Mutations in a nanobody modelled against a cupin domain protein

The starting design was a nanobody that sat against strands and adjoining loops of its target, a cupin type-2 domain-containing protein from TACK group archaea. The structures and binding effects described here, however plausible, were computed and not measured.

Target sequence: MQVSKGPDPATVASNVYTLLMENDRVRVFDVHFKPGATAKMHWHPDHLGYVLKGGKLELTMKDGTINKLEVSTGKTFFLESQTHEAVNTGKTDVHLIVTELKR

Starting nanobody sequence: QVQLVESGGSLVQPGGSLRLSCAASGRTSGLDSMGWFRQAPGKEREFVAAIIVNIGFKNYADSAKGRFTLSRDNTKNTVYLQMNSLKPDDTAVYYCAATSGLGGSKRRSYYDYWGQGTQVTVSS

Predicted structure:
Amino acid sequence: MQVSKGPDPATVASNVYTLLMENDRVRVFDVHFKPGATAKMHWHPDHLGYVLKGGKLELTMKDGTINKLEVSTGKTFFLESQTHEAVNTGKTDVHLIVTELKR
Amino acid sequence: QVQLVESGGSLVQPGGSLRLSCAASGRTSGLDSMGWFRQAPGKEREFVAAIIVNIGFKNYADSAKGRFTLSRDNTKNTVYLQMNSLKPDDTAVYYCAATSGLGGSKRRSYYDYWGQGTQVTVSS
């Protein structure tokens, strides 16, 4: 398991992140944002997402930079390791499967 | 299969602004990311900024944060780099880059397609 480089989403963002499975290669989450829900500042290794229900997310990066995202149902994306806070800025739920890569 | 054409490079005074454009053509539907790198004389090509086109996630180099803004025209497969508060150290050839692979990366080796470059010179 790679050493964490910041707050664990399973701990600090448990209102949004629910652990589905974990082994020595990956950690997989069900990630569900109700409108206005916030996943507090948390760290991911390299990770990918699969969008179950799309919408608008706003990421505030560790350095204060803001990324306004539109994620579409059925799409996949990959993000390199980063620390961010995430907020559902839309009017509908946003739902993803997020898979963290452990090397 | 993808062609990238940069434009907008010019000579400007310190403190000035420029807007660079990069138009992608060809088989663009599979592109994951587009972005900008730059190369000053005698230096390696370095990352400036990139966007993951499907979700709008943007990465910036530390040297660009607060001064440069990356944007995209959703209808034209075109990315722009608005460069403000330009300094002599920003002098470089600016290259547009794109990839159909996993994206938004600061690593130039992840980018499959490159433009010919546009010269930006910041001098009194």
């Amino acid at each position: 398991m790679q050493v964490s480089k910041g707050p664990d989403p399973a701990t600090v963002a448990s209102n949004v992140y629910t652990l589905l499975m974990e082994n020595d290669r990956v950690r997989v989450f069900d990630v569900h944002f109700k409108p206005g829900a916030t996943a507090k500042m948390h760290w991911h290794p390299d990770h990918l997402g699969y969008v179950l229900k799309g919408g608008k997310l706003e990421l505030t990066m560790k350095d204060g930079t803001i990324n306004k995202l539109e994620v579409s149902t059925g799409k996949t994306f990959f993000l390199e390791s980063q620390t961010h806070e995430a907020v559902n800025t839309g009017k509908t739920d946003v739902h993803l499967i997020v898979t963290e890569l452990k090397r | 299969q993808v062609q990238l054409v940069e434009s907008g490079g010019s000579l400007v005074q310190p403190g000035g602004s420029l807007r660079l454009s990069c138009a992608a053509s060809g088989r663009t539907s599979g592109l994951d990311s587009m972005g900008w790198f730059r190369q000053a004389p005698g230096k390696e090509r370095e990352f400036v900024a990139a966007i993951i086109v499907n979700i709008g996630f943007k990465n910036y180099a530390d040297s660009a944060k607060g001064r440069f803004t990356l944007s995209r025209d959703n209808t034209k497969n075109t990315v722009y780099l608005q460069m403000n508060s330009l300094k002599p150290d920003d002098t470089a050839v600016y290259y547009c880059a794109a990839t159909s692979g996993l994206g938004g990366s600061k690593r130039r080796s992840y980018y499959d397609y490159w433009g010919q470059g546009t010269q930006v010179t910041v001098s009194s």

Numbering is sequential along each chain. In CDR2, I55 and K58 made backbone hydrogen bonds to target E70 and N67, while I55 and F57 packed against largely hydrophobic residues. In CDR3, L102 rested on target F78 and S105 hydrogen-bonded to target E80. Framework K65 formed a salt bridge with target D63. Each mutant was made from, and compared with, the best nanobody so far, the incumbent.

Mutant 1. S105→A and S109→E altered CDR3, where S105 bonded to target E80 and S109 had no lasting contact. Relative to the incumbent, the pair seemed to leave predicted complex formation unaffected and was not kept. A105 only grazed E80 and E109 made no steady contact, suggesting that the serine's bond was dispensable.

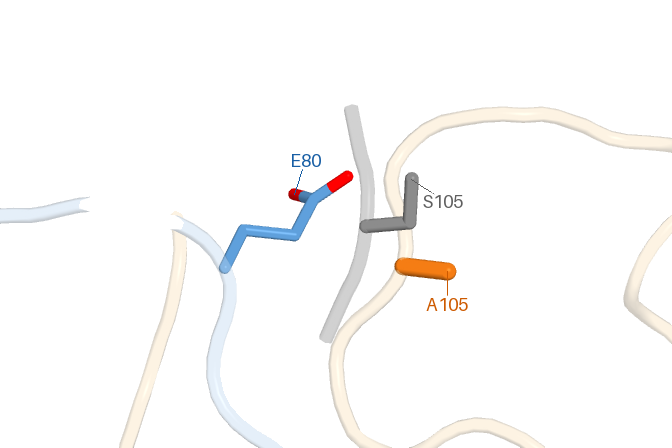
S105→A beside target E80, with the old side chain gray, the new one orange and target residues blue. Here and below, any dashes link polar atoms that lie close in one sampled model; the text follows the consensus of the predictions, so the two can differ.

Mutant 2. Y110→S removed a CDR3 ring that brushed target E80. The mutation tended to leave predicted binding alone, and the incumbent stood. S110 had no persistent contact, so the ring had probably contributed little.

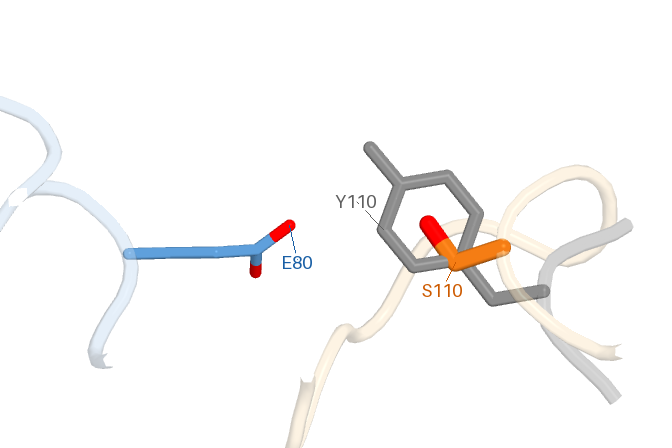
Y110→S with target E80.

Mutant 3. K58→H replaced the CDR2 lysine bonded to target N67. The model indicated a stronger interface, and this mutant became the incumbent. H58 kept the backbone bond, and binder K106 gained one to target E80. The local contacts did not explain the improvement.

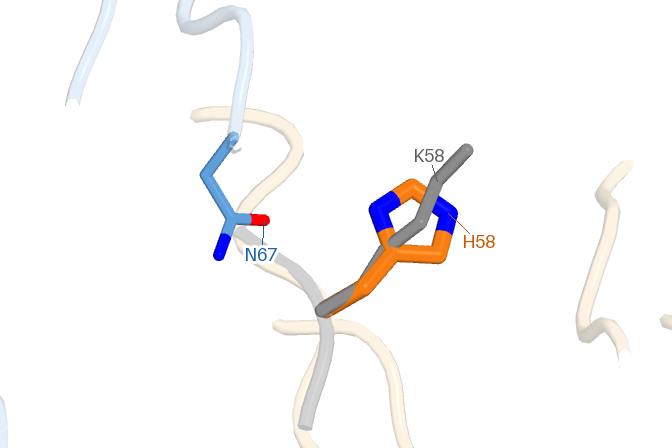
K58→H with target N67.

Mutant 4. G56→N in CDR2 was combined with G104→S and R108→E in CDR3. G56 had grazed target N67, K68 and L69, G104 had grazed target F78 and E80, and R108 had no steady contact. The computed verdict was strongly detrimental, and the mutant was discarded. N56 bonded to the backbone of target K68, while the other two positions gained nothing. Contacts did not account for the loss, although charge reversal at 108 may have been unfavorable against a site bearing several acidic residues.

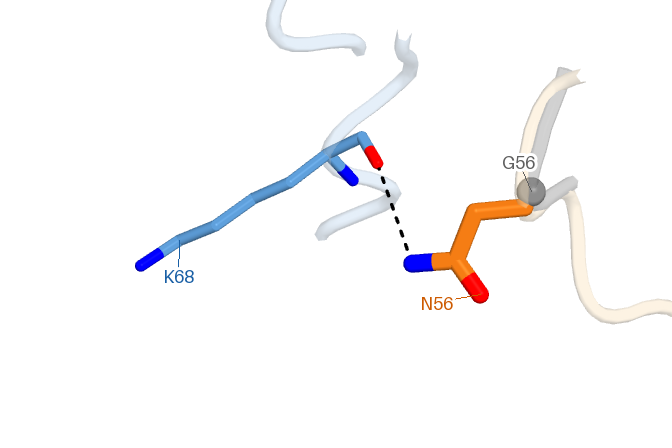
G56→N with target K68.

Mutant 5. G56→N and G104→S, at the same lightly touching glycines, were combined with Y110→S, at the tyrosine near target E80. The complex was predicted to bind more tightly than the incumbent, and all three mutations were carried forward. N56 again bonded to the target K68 backbone, S104 bonded to and packed on E80, and S110 made no steady contact. Binder N54 gained backbone bonds to target S72 and packing on K75. The added polar contacts plausibly helped, and the contrast with mutant 4 cast suspicion on R108→E.

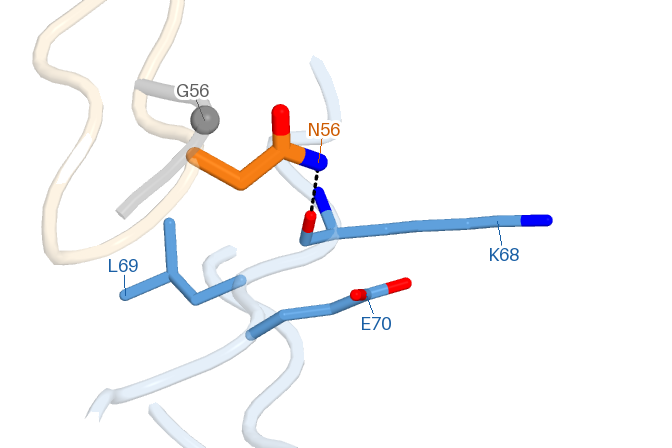
G56→N with target K68, L69 and E70.

Mutant 6. S104→Y enlarged the serine bonded to target E80. Predicted complex formation appeared unchanged, and serine was retained. Y104 bonded to target D46 and packed on D46, F78 and E80, but binder L102 and K106 lost their packing on F78 and E80, respectively. Gains and losses may have cancelled.

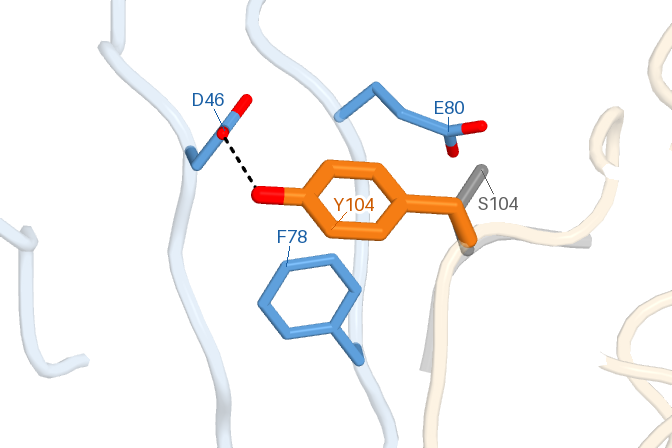
S104→Y with target D46, F78 and E80.

Mutant 7. I55→T, G103→Q and K106→I were introduced together. I55 had paired its backbone with target E70 and packed on V71, F77 and L79; G103 had grazed target F78, and K106 had packed on E80. The combination greatly worsened predicted binding and was rejected. No reliable pose emerged. A smaller, polar threonine may have suited the hydrophobic patch poorly, but its effect was not isolated.

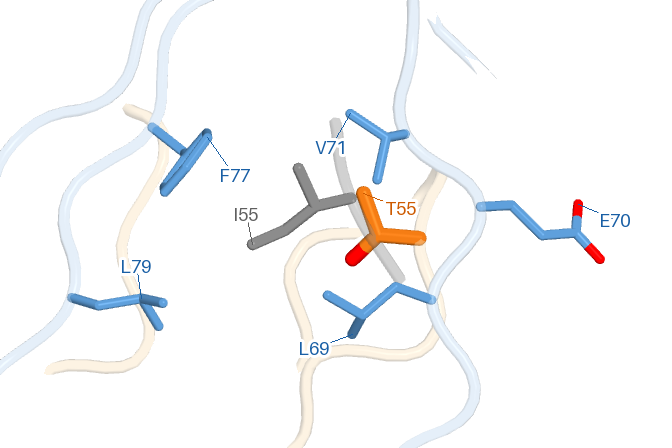
I55→T, laid onto the incumbent's pose, with target L69, E70, V71, F77 and L79.

Mutant 8. F57→I replaced the CDR2 ring that contacted target L59, M61, N67, L69, L79 and Q82. According to the model, the interface weakened sharply, so F57 stayed. I57 reached only L69 and L79, while binder I52 lost its packing on L79 and N54 its bonds to target S72. Hydrophobicity alone was apparently insufficient: the broad ring probably both filled this surface and steadied the loop.

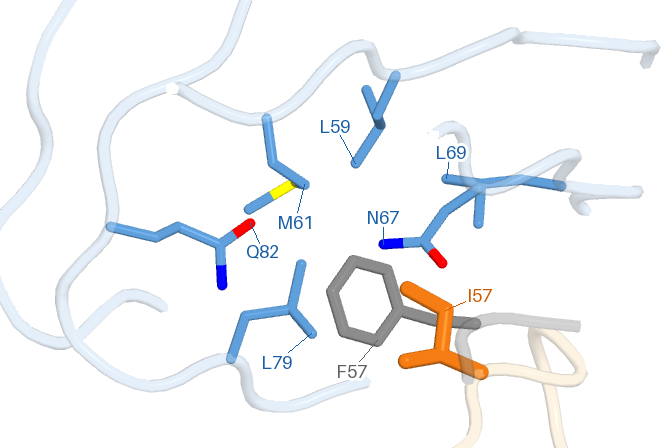
F57→I with target L59, M61, N67, L69, L79 and Q82.

Mutant 9. I55→V shortened the side chain lying on target V71, F77 and L79, and G103→S altered the glycine skimming target F78. The pair was predicted to be highly detrimental and was dropped. V55 kept the backbone bond to target E70 but lost the packing, and binder N54 again lost its bonds to target S72. S103 still only skimmed F78. Valine, one carbon shorter, may have failed to reach the patch, though G103→S could have contributed.

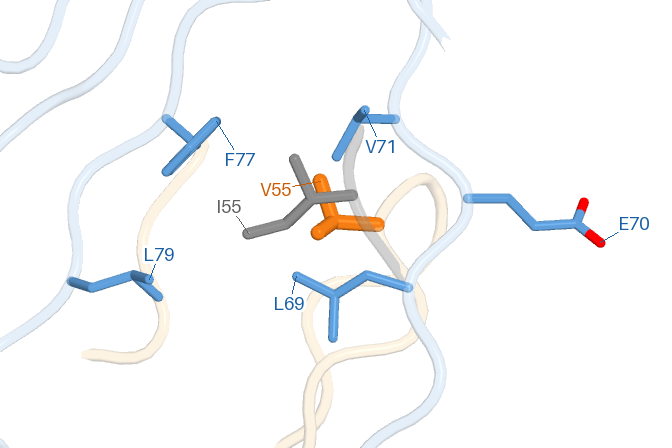
I55→V with target L69, E70, V71, F77 and L79.

Mutant 10. I55→F and S104→R enlarged the residues anchored to target E70 and E80, respectively. The modelled complex bound far less tightly than the incumbent, which remained. F55 packed on target L69, V71, F77 and L79 but lost the E70 backbone bond, and binder I52 and N54 lost their hold on L79 and S72. R104 formed a salt bridge with target D46 and packed on F78 and E80, to which binder S105 also bonded. The bulky ring may have displaced the CDR2 backbone at a cost these gains could not offset.

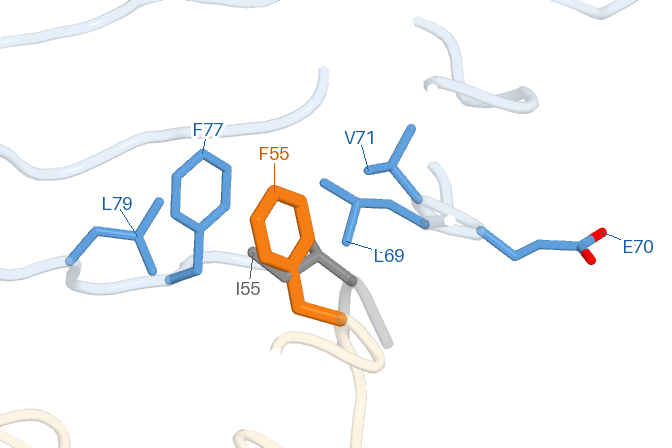
I55→F with target L69, E70, V71, F77 and L79.

Mutant 11. I52→W, N54→H and I55→M remodelled CDR2. I52 had packed on target L79, N54 had engaged target S72, K75 and T76, and I55 had lain on the hydrophobic patch. Relative to the incumbent, the set strongly disfavored predicted complex formation and was not adopted. M55 preserved the packing and the bond to target E70, W52 lay on target F78, and binder S105 bonded to target E80. H54, however, merely brushed E70, making the loss of the N54 network a likely contributor.

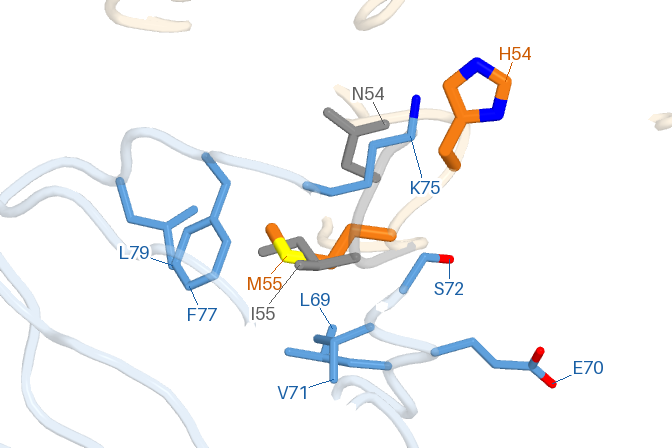
I55→M and N54→H with target residues including E70, V71, S72, K75 and F77.

Mutant 12. H58→K restored the lysine at the backbone contact with target N67, while S104→D and K106→G changed two residues touching target E80. Predicted binding deteriorated severely, and the incumbent was kept. The mutant could not be placed with confidence. Besides undoing an earlier gain, it added negative charge and removed positive charge near E80, which probably compounded the loss.

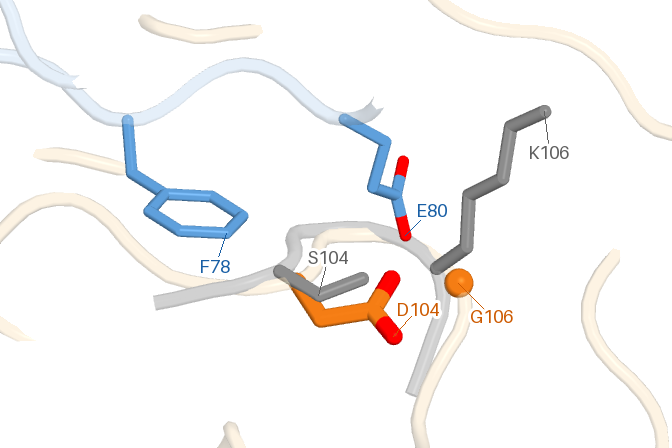
S104→D and K106→G, laid onto the incumbent's pose, with target F78 and E80.

Mutant 13. I52→V and K106→R conservatively replaced residues packed on target L79 and E80, respectively. The model reported a stronger interface, and the mutant became the incumbent. V52 only lightly touched target F77, F78 and L79, whereas R106 packed on E80 and added a backbone bond to it. That bond, or extra room for CDR2, may have helped; the mutations were not tested separately.

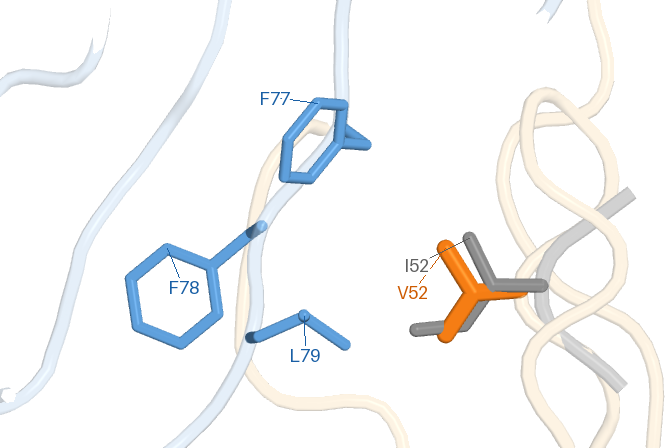
I52→V with target F77, F78 and L79.

Mutant 14. D32→S and S33→D in CDR1 accompanied S105→I. D32 had grazed target T76, S33 had no steady contact, and S105 now made a backbone bond to target E80. The computed effect was detrimental, and none was retained. Neither new CDR1 residue engaged the target, I105 only grazed E80, and binder S104 lost its packing on target F78. Since alanine had been tolerated at 105, isoleucine's branched bulk may have disturbed CDR3, although a CDR1 effect was not excluded.

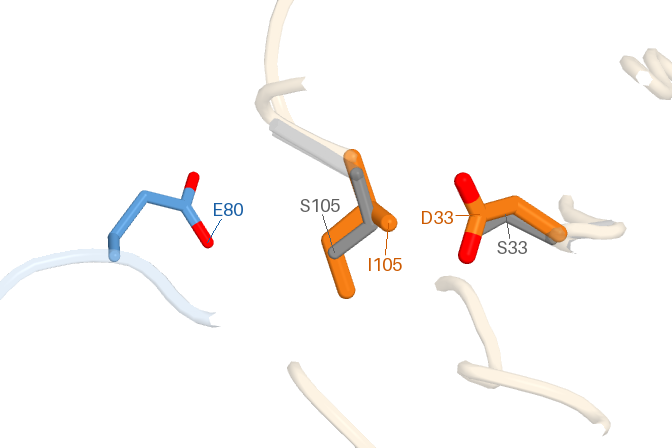
S105→I and S33→D with target E80.

Mutant 15. I55→A truncated the side chain on target V71, F77 and L79, and S104→Y replaced the serine contacting target F78 and E80. The complex was expected to bind much less tightly than the incumbent and was set aside. No dependable pose was obtained. Because S104→Y had been neutral in an earlier background, lost hydrophobic packing at 55 was the likelier cause.

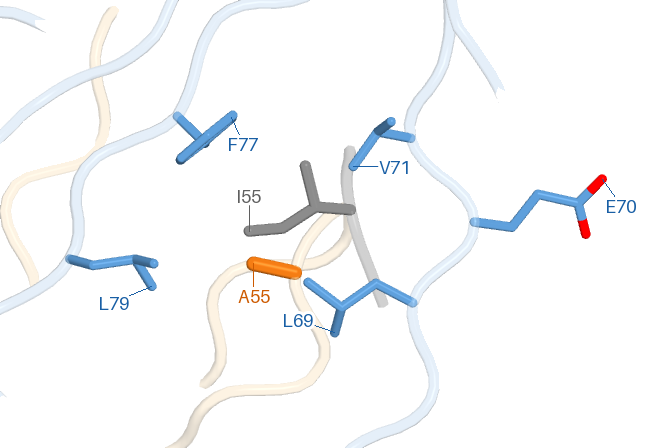
I55→A with target L69, E70, V71, F77 and L79.

Mutant 16. N54→S, N56→G and S104→D changed residues bonded to target S72, K68 and E80, respectively. The set appeared to disfavor predicted complex formation, and the incumbent stood. S54 preserved the contacts of N54, but G56 lost the K68 bond. D104 placed a negative charge near E80, and binder L102 lost its packing on target F78. Repulsion and the missing bond were both plausible causes.

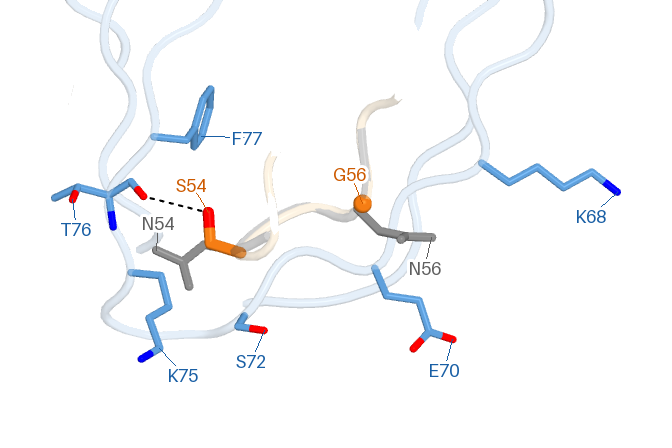
N54→S and N56→G with target K68, E70, S72, K75, T76 and F77.

Mutant 13 was the best design overall, carrying I52→V, G56→N, K58→H, G104→S, K106→R and Y110→S. Its interface was modelled with confidence, and its predicted binding was far better than that of the starting design.

Final nanobody sequence: QVQLVESGGSLVQPGGSLRLSCAASGRTSGLDSMGWFRQAPGKEREFVAAIVVNINFHNYADSAKGRFTLSRDNTKNTVYLQMNSLKPDDTAVYYCAATSGLGSSRRRSSYDYWGQGTQVTVSS

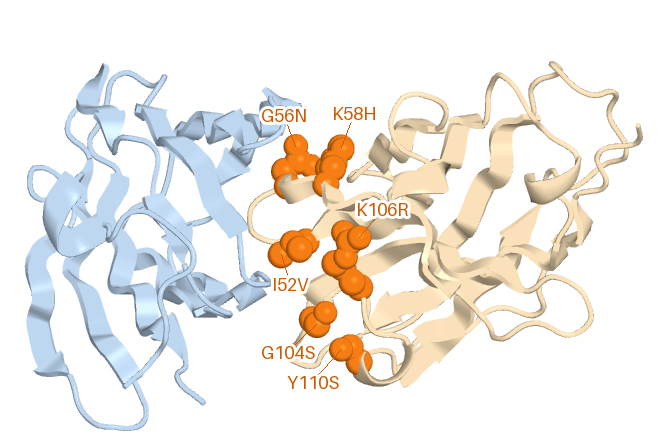
The final complex, with the target pale blue, the binder pale orange and side chains differing from the start as orange spheres.

The predictions favored an interface carried by binder positions 54 to 58, combining backbone hydrogen bonds with two hydrophobic anchors: isoleucine at 55 on target V71, F77 and L79, and phenylalanine at 57 across target L59, M61, L69 and L79. Around these, they favored a small polar residue at 54 beside target S72, asparagine at 56 for the target K68 backbone, and histidine over lysine at 58. The best design also retained the salt bridge from K65 to target D63. In CDR3, it placed leucine at 102 on target L48, T76, F77 and F78, with serines at 104 and 105 and arginine at 106 around target E80.

The predictions argued against losing the ring at 57 and, from combined mutations only, against replacing I55, putting bulky residues at 52, 54 or 105, or introducing acidic residues at 104 or 108. Extra side-chain contacts brought no predicted benefit when the CDR2 backbone bonds were lost.